# Swapping side chains on a minibinder for a YbhB/YbcL family protein

The target is a YbhB/YbcL family Raf kinase inhibitor-like protein.

Target sequence: MKLKSEDFVDNGSIPSEFTCDGRDVSPQLSWEDVPEKTKSFALAVTDPDCPIGTWIHWLVYDISKDMREIERESLPEGTKEVDNDFGKKSYGGPCPPSGTHRYFFTLYALDTEHLEGVNKRNFIEKVEKHTIEKAEIKGLYRRQ

Starting binder sequence: QRNFSGRSPALRELLIEMERYGPLARRILRNKKEGGASKEAAEEFIERFKAYIDREVAKLPEEDREEHREYADRLLKELREAVAAQ

The two are predicted to dock like this:
Amino acid sequence: MKLKSEDFVDNGSIPSEFTCDGRDVSPQLSWEDVPEKTKSFALAVTDPDCPIGTWIHWLVYDISKDMREIERESLPEGTKEVDNDFGKKSYGGPCPPSGTHRYFFTLYALDTEHLEGVNKRNFIEKVEKHTIEKAEIKGLYRRQ
Amino acid sequence: QRNFSGRSPALRELLIEMERYGPLARRILRNKKEGGASKEAAEEFIERFKAYIDREVAKLPEEDREEHREYADRLLKELREAVAAQ
Repeated sequence: MKLKSEDFVDNGSIPSEFTCDGRDVSPQLSWEDVPEKTKSFALAVTDPDCPIGTWIHWLVYDISKDMREIERESLPEGTKEVDNDFGKKSYGGPCPPSGTHRYFFTLYALDTEHLEGVNKRNFIEKVEKHTIEKAEIKGLYRRQ
Repeated sequence: QRNFSGRSPALRELLIEMERYGPLARRILRNKKEGGASKEAAEEFIERFKAYIDREVAKLPEEDREEHREYADRLLKELREAVAAQ
């Protein structure tokens, strides 16, 4: 499985439009080479470089098995979100307190159509339990 | 902003980082469009920030730990009071 974005390349800089220094909207994501047994996807956007622990920027689940793209500033119908570390059920863009941080966009192909009882604390555990395969790209950002 | 120039390099860097996180906590509180949830995010931030401070203080020379702990406790008290006020 391969994950990419029209808005940044893997190991490349995230444009300020998708950060707290700009419009703070989600970037475009697309994927291919999906496992045949896939019944849904989940997505996590995280910053492990935050000194106070991994910062959760976006948690998304119940993405339809037929989806191959998430458009900018959008989610497919039926898709669900969990609170991030900003206290919002939405994308929160890069906002590093200092230095250049890595922002990991991790897509999970799942063997179940729906996840139940999902919250911020159990998201990764529940998703990984059902993961067939994952794909990841990372963007870099330093405050402007 | 507070001036930390008279401190050891390691202590000064930690104090500067603490000052940067204060505004972030207040920003989380301002995202109260969805009641409760924003307050819980701020409380969780404060807990994670305290755990981080405790780890970094343990790395300091013993002579620097008490002064840093006093400063950290005052900052955490201010953040908790801001969260409790709403």

All structures and binding effects described here are computed predictions, not experimental measurements.

## 1. L24P and N31D

With L24P and N31D in helix 1, predicted affinity falls below that of the starting design. The binder's L24 rests against the target's aromatic W55 and F86, while N31 only grazes F86. The variant cannot be placed reliably on the target. Proline probably disturbs both the helix and its packing, though the aspartate may contribute.

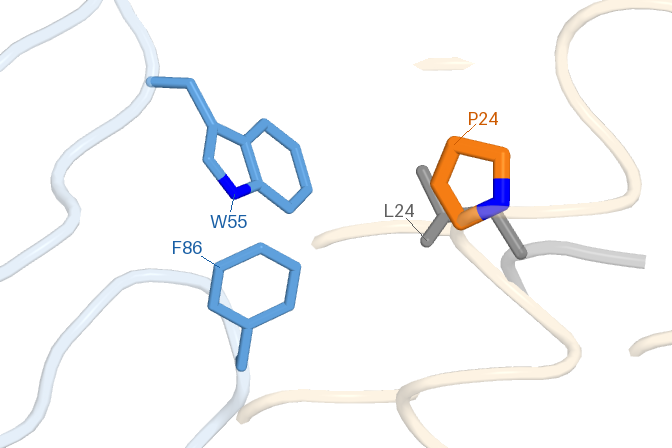
L24P beside target W55 and F86, with the old side chain gray, the new one orange and target residues blue. Only one of the repeated predictions is pictured each time, with dashes for its possible hydrogen bonds; the text counts only contacts that most of the models share.

## 2. R20E and G36L

Pairing R20E with G36L leaves predicted affinity about level, so the starting design remains the current lead. In helix 1, R20 lies against target P97 and S98, whereas the glutamate finds no lasting partner. In the binder's loop, the new leucine brushes target G87 and K88, and neighboring A37 settles against G87. Losses and gains may cancel.

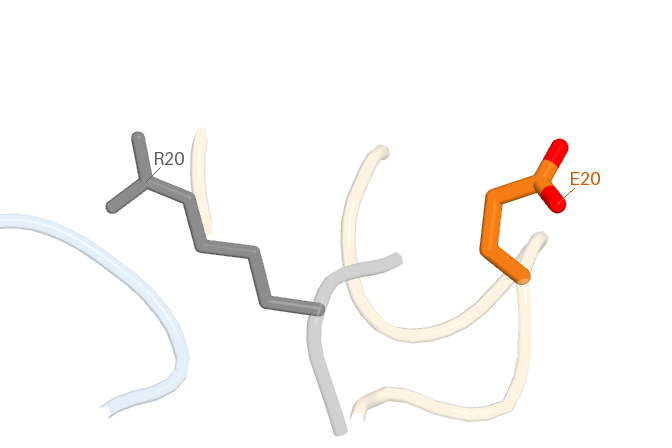
R20E, with the old binder laid onto the new pose.

## 3. R48Y and R55Y

A variant with R48Y and R55Y in helix 2 is predicted to bind more weakly. R48 hydrogen-bonds to the backbone of target I52, G53 and T54, leans on W55 and forms a salt bridge with D85. The binder's R55 merely skims target P51. No dependable pose emerges. Tyrosine cannot supply R48's charge or its several hydrogen bonds, making that swap the likelier cause.

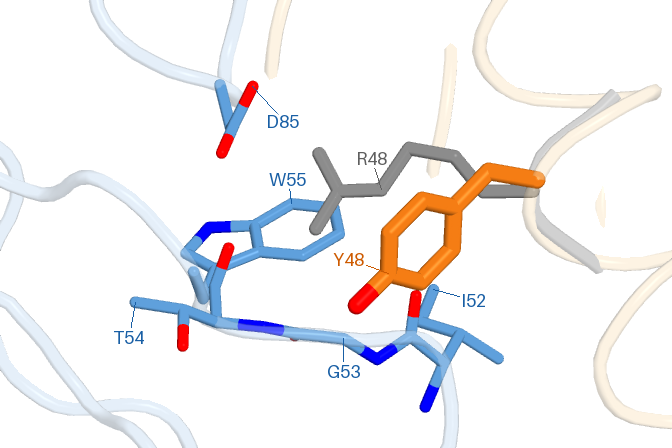
R48Y laid onto the earlier pose, with target I52, G53, T54, W55 and D85.

## 4. E17I and P23H

Predicted affinity rises sharply with E17I and P23H in helix 1, and this variant becomes the current lead. E17's hydrogen bond to target S98 gives way to isoleucine packing against target P97. The binder's E13 takes over bonding to S98, while its R20 leaves S98 and sits near the target's positive R143.

Position 23 makes no persistent contact before or after. The nonpolar match between isoleucine and the proline ring is thus a plausible explanation, although neither swap is tested alone.

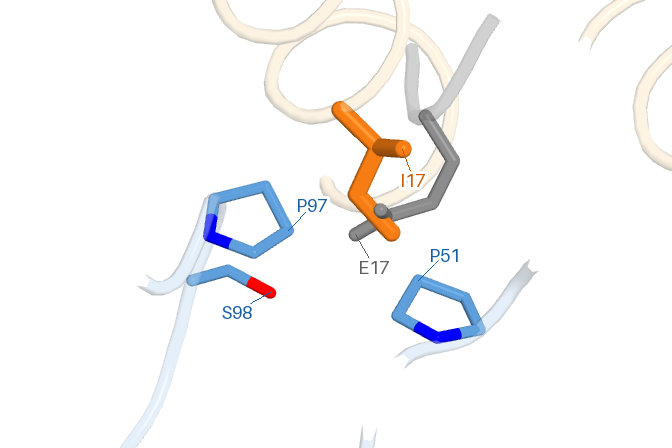
E17I with target P51, P97 and S98.

## 5. R27V

R27V, in helix 1, is expected to reduce affinity greatly. The arginine lightly touches target C20, D24 and C95, and valine loses these contacts. Such faint contacts hardly explain so large a drop, though attraction to the negative D24 may matter.

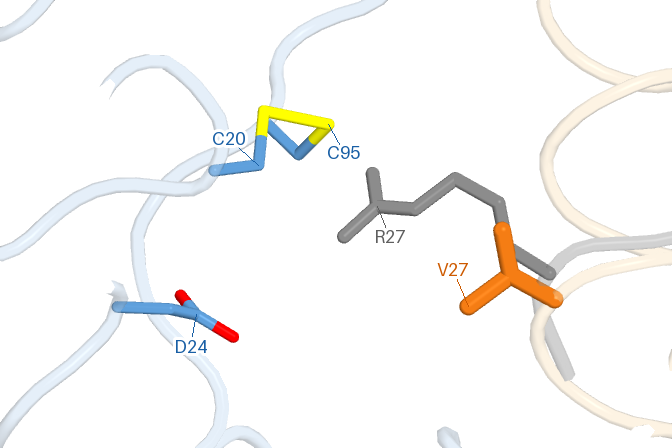
R27V with target C20, D24 and C95.

## 6. F45N and R48W

Together, F45N and R48W in helix 2 are predicted to be highly damaging. In the current lead, F45 covers target I52 and W55, and R48 grips the nearby target backbone and D85. The variant's pose is uncertain, but asparagine offers little hydrophobic surface and tryptophan cannot form a salt bridge. Either loss could be responsible.

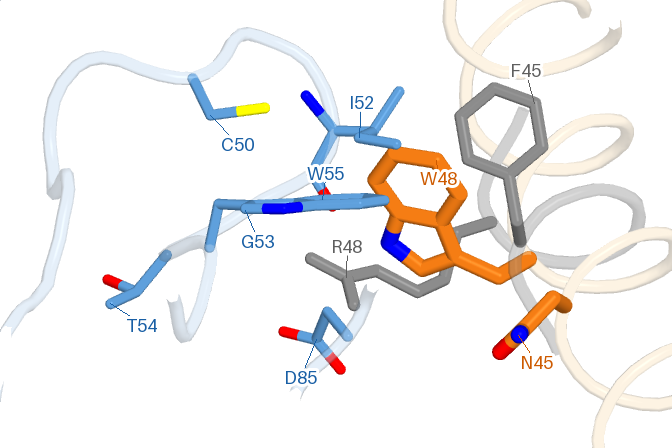
R48W and F45N laid onto the earlier pose, near target I52, W55 and D85.

## 7. I17Q and N31Q

The helix 1 pair I17Q and N31Q badly underperforms in silico. Before the swaps, I17 meets target P97, while N31 hydrogen-bonds to the backbone of target F86 and lies along K88. Afterward, no trustworthy complex is obtained. Glutamine may be too polar at position 17, too long at 31, or both.

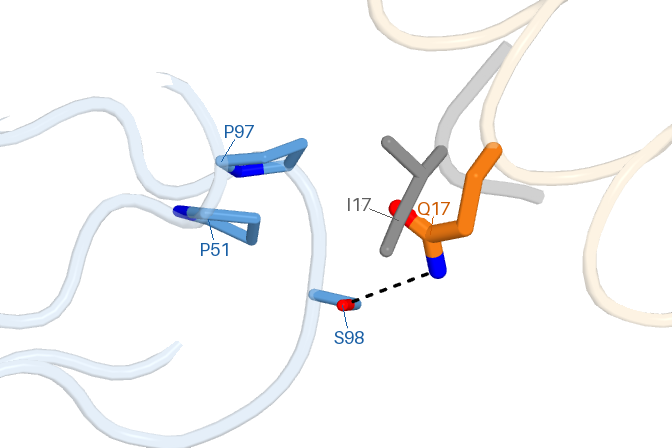
I17Q with target P51, P97 and S98.

## 8. G36L

On its own, G36L makes predicted affinity fall steeply. This loop glycine sits just within reach of target D83, G87 and K88. Leucine instead packs against target F86, but the binder's I17 loses target P97. Accommodating bulk in the loop may shift the binder at the expense of a contact elsewhere.

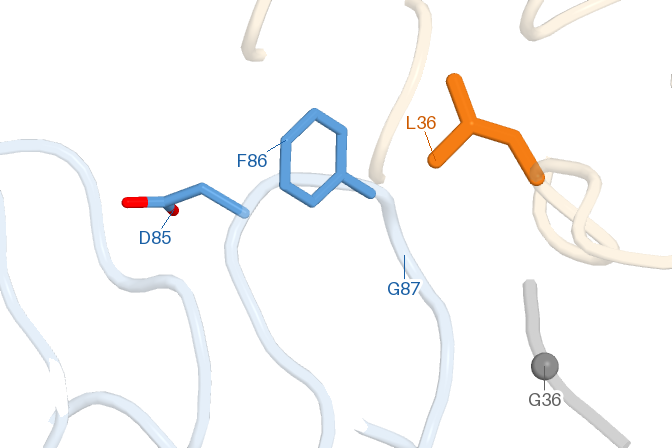
G36L with target D85, F86 and G87, the old binder laid onto the new pose.

## 9. Y21T and F45Y

With Y21T in helix 1 and F45Y in helix 2, the design is predicted to bind far more weakly. Y21 spans target P51, I52 and P97, and F45 contacts target I52 and W55. The new arrangement is too uncertain to read. Threonine is probably too small to replace a ring, and a hydroxyl at 45 may fit poorly among nonpolar neighbors.

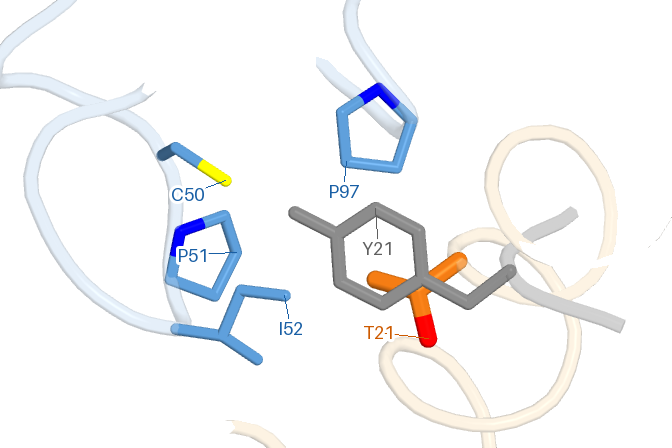
Y21T with target C50, P51, I52 and P97.

## 10. R20I

R20I brings a large fall in predicted affinity. Although close to the like-charged target R143, the binder's arginine lies against target P97 and hydrogen-bonds to its backbone. Isoleucine removes the repulsion but yields no convincing pose. This spot may need a side chain capable of polar interactions.

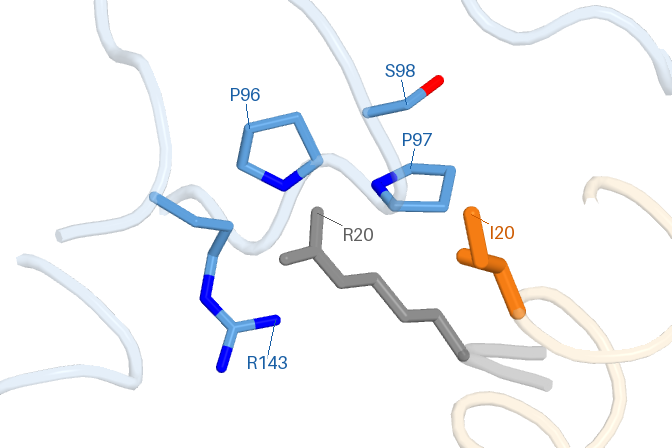
R20I with target P96, P97, S98 and R143.

## 11. Y52G

The helix 2 swap Y52G is expected to reduce affinity severely. The binder's tyrosine presses against target P51 and I52, and without it the complex cannot be modelled with confidence. Glycine removes that packing surface and may also loosen the helix.

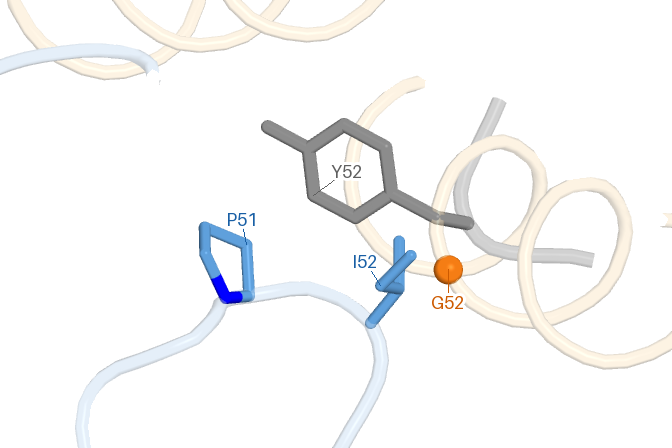
Y52G with target P51 and I52.

## 12. I17V and Y21F

Combining I17V and Y21F underperforms the current lead in silico. Valine still reaches target P97, and phenylalanine keeps target P51, I52 and P97 while adding C50. The contacts do not explain the decline, which could reflect the smaller side chain at 17 or the missing hydroxyl at 21.

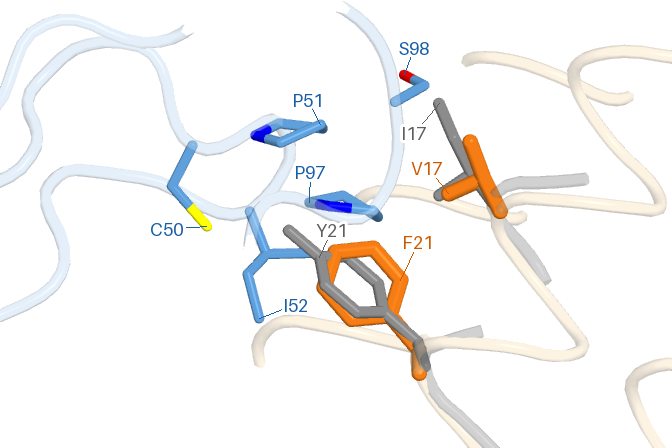
Y21F and I17V with target C50, P51, I52, P97 and S98.

## 13. R20E

R20E alone is predicted to bind more tightly, and it joins E17I and P23H in the current lead. Glutamate gives up the backbone hydrogen bond to target P97 but keeps the packing, and it forms a salt bridge with target R143. Turning repulsion into attraction probably explains the gain, and it is something isoleucine cannot do.

The same swap makes no such bridge in variant 2, perhaps because that design carries G36L and lacks E17I and P23H.

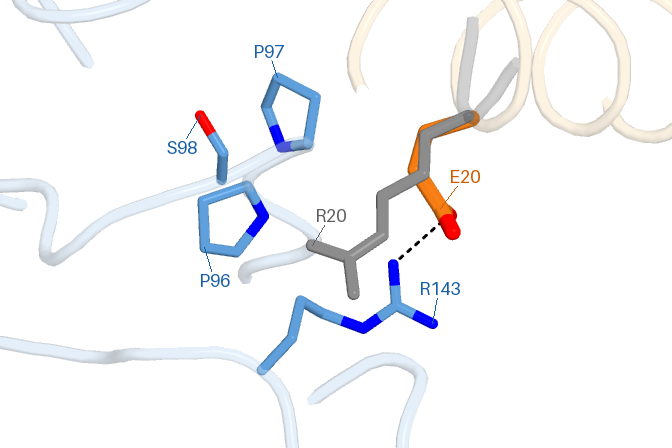
R20E with target P96, P97, S98 and R143.

## 14. Y21Q and G22L

Predicted affinity drops a long way with Y21Q and G22L in helix 1. Glutamine only skims target P51, I52 and P97, where tyrosine sits snugly, and position 22 stays off the target. The binder also loses the links from E13, I17 and E20 to target S98, P97 and R143, respectively.

New hydrogen bonds, from E20 to target S98 and from R27 to the backbone of target G93, apparently fail to compensate. The lost ring is the main suspect, though G22L may contribute.

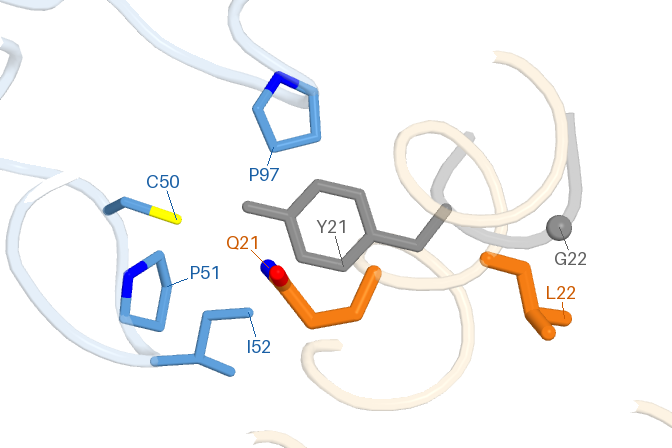
Y21Q and G22L with target C50, P51, I52 and P97.

## 15. L14K

L14K, in helix 1, is predicted to be damaging. Neither side chain keeps contact with the target, yet the binder's E13, I17 and E34 lose target S98, P97 and S90, respectively, while its R55 gains a hydrogen bond to the backbone of target P51. The effect looks indirect, as leucine may support the binder's own fold.

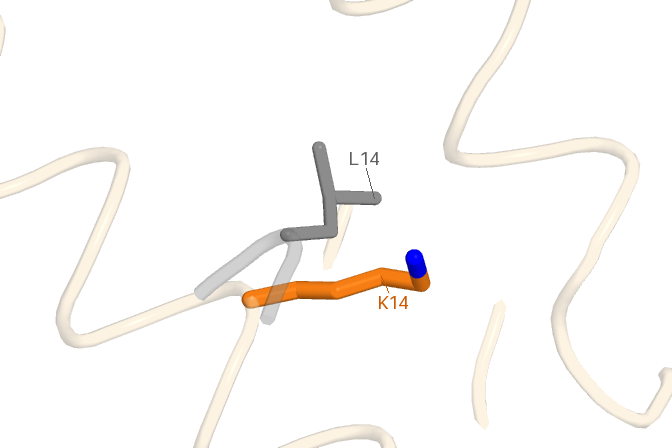
A close-up of L14K on the binder.

## 16. G36L

Added to the current lead, which now carries E20, G36L is expected to reduce affinity sharply. Glancing contacts move from target D83 and G87 to G87 and K88, and the binder's Y21 picks up target C50. However, E13, I17 and E20 lose their respective holds on target S98, P97 and R143. As in variant 8, loop bulk seems to displace helix 1.

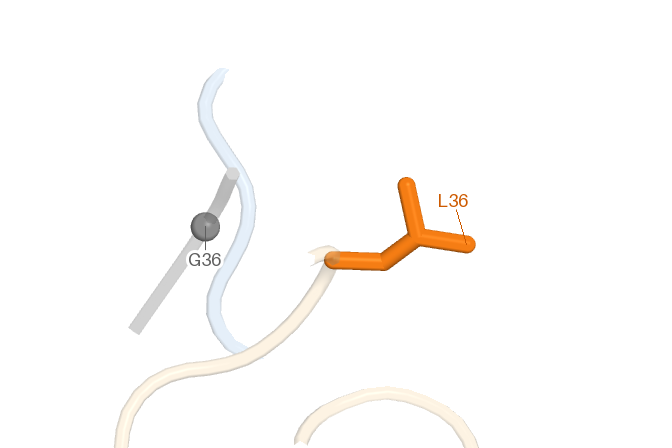
G36L, with the old binder laid onto the new pose.

## What the predictions favor

The best design is variant 13, carrying E17I, R20E and P23H. It is predicted to bind far more tightly than the starting design, with a confidently modelled interface.

Final binder sequence: QRNFSGRSPALRELLIIMEEYGHLARRILRNKKEGGASKEAAEEFIERFKAYIDREVAKLPEEDREEHREYADRLLKELREAVAAQ

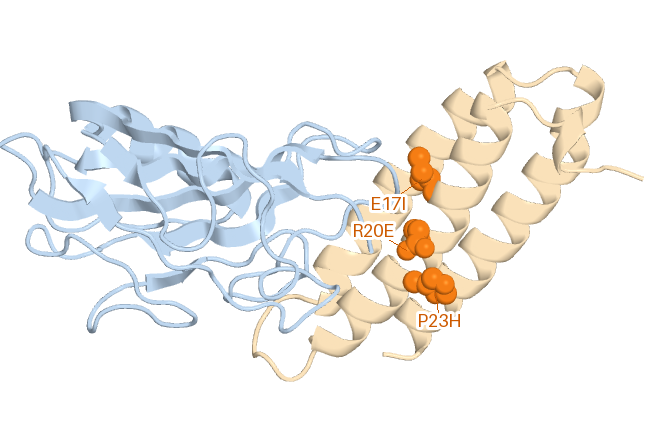
The final complex, with the target pale blue, the binder pale orange and side chains that differ from the start as orange spheres.

The predictions favor nonpolar cover for the target's P51, I52, W55, F86 and P97. The binder supplies it through aromatic rings at 21, 45 and 52 and aliphatic side chains at 17, 24 and 28, although 28 is never varied.

Around that core, they favor complementary charges: glutamate at binder position 20 for target R143, arginine at 27 for target D24, and arginine at 48 for target D85 and the backbone from I52 to T54. In the model, the binder's E13, N31 and E34 add hydrogen bonds, and its E44 pairs with target K120.

They argue against small or polar replacements for the binder's packing residues, proline at 24, aromatics at 48 and lysine at 14, though several of these are tested only in pairs. Loop position 36 is best left as glycine once I17 is present, since leucine there gains local contacts while helix 1 loses others.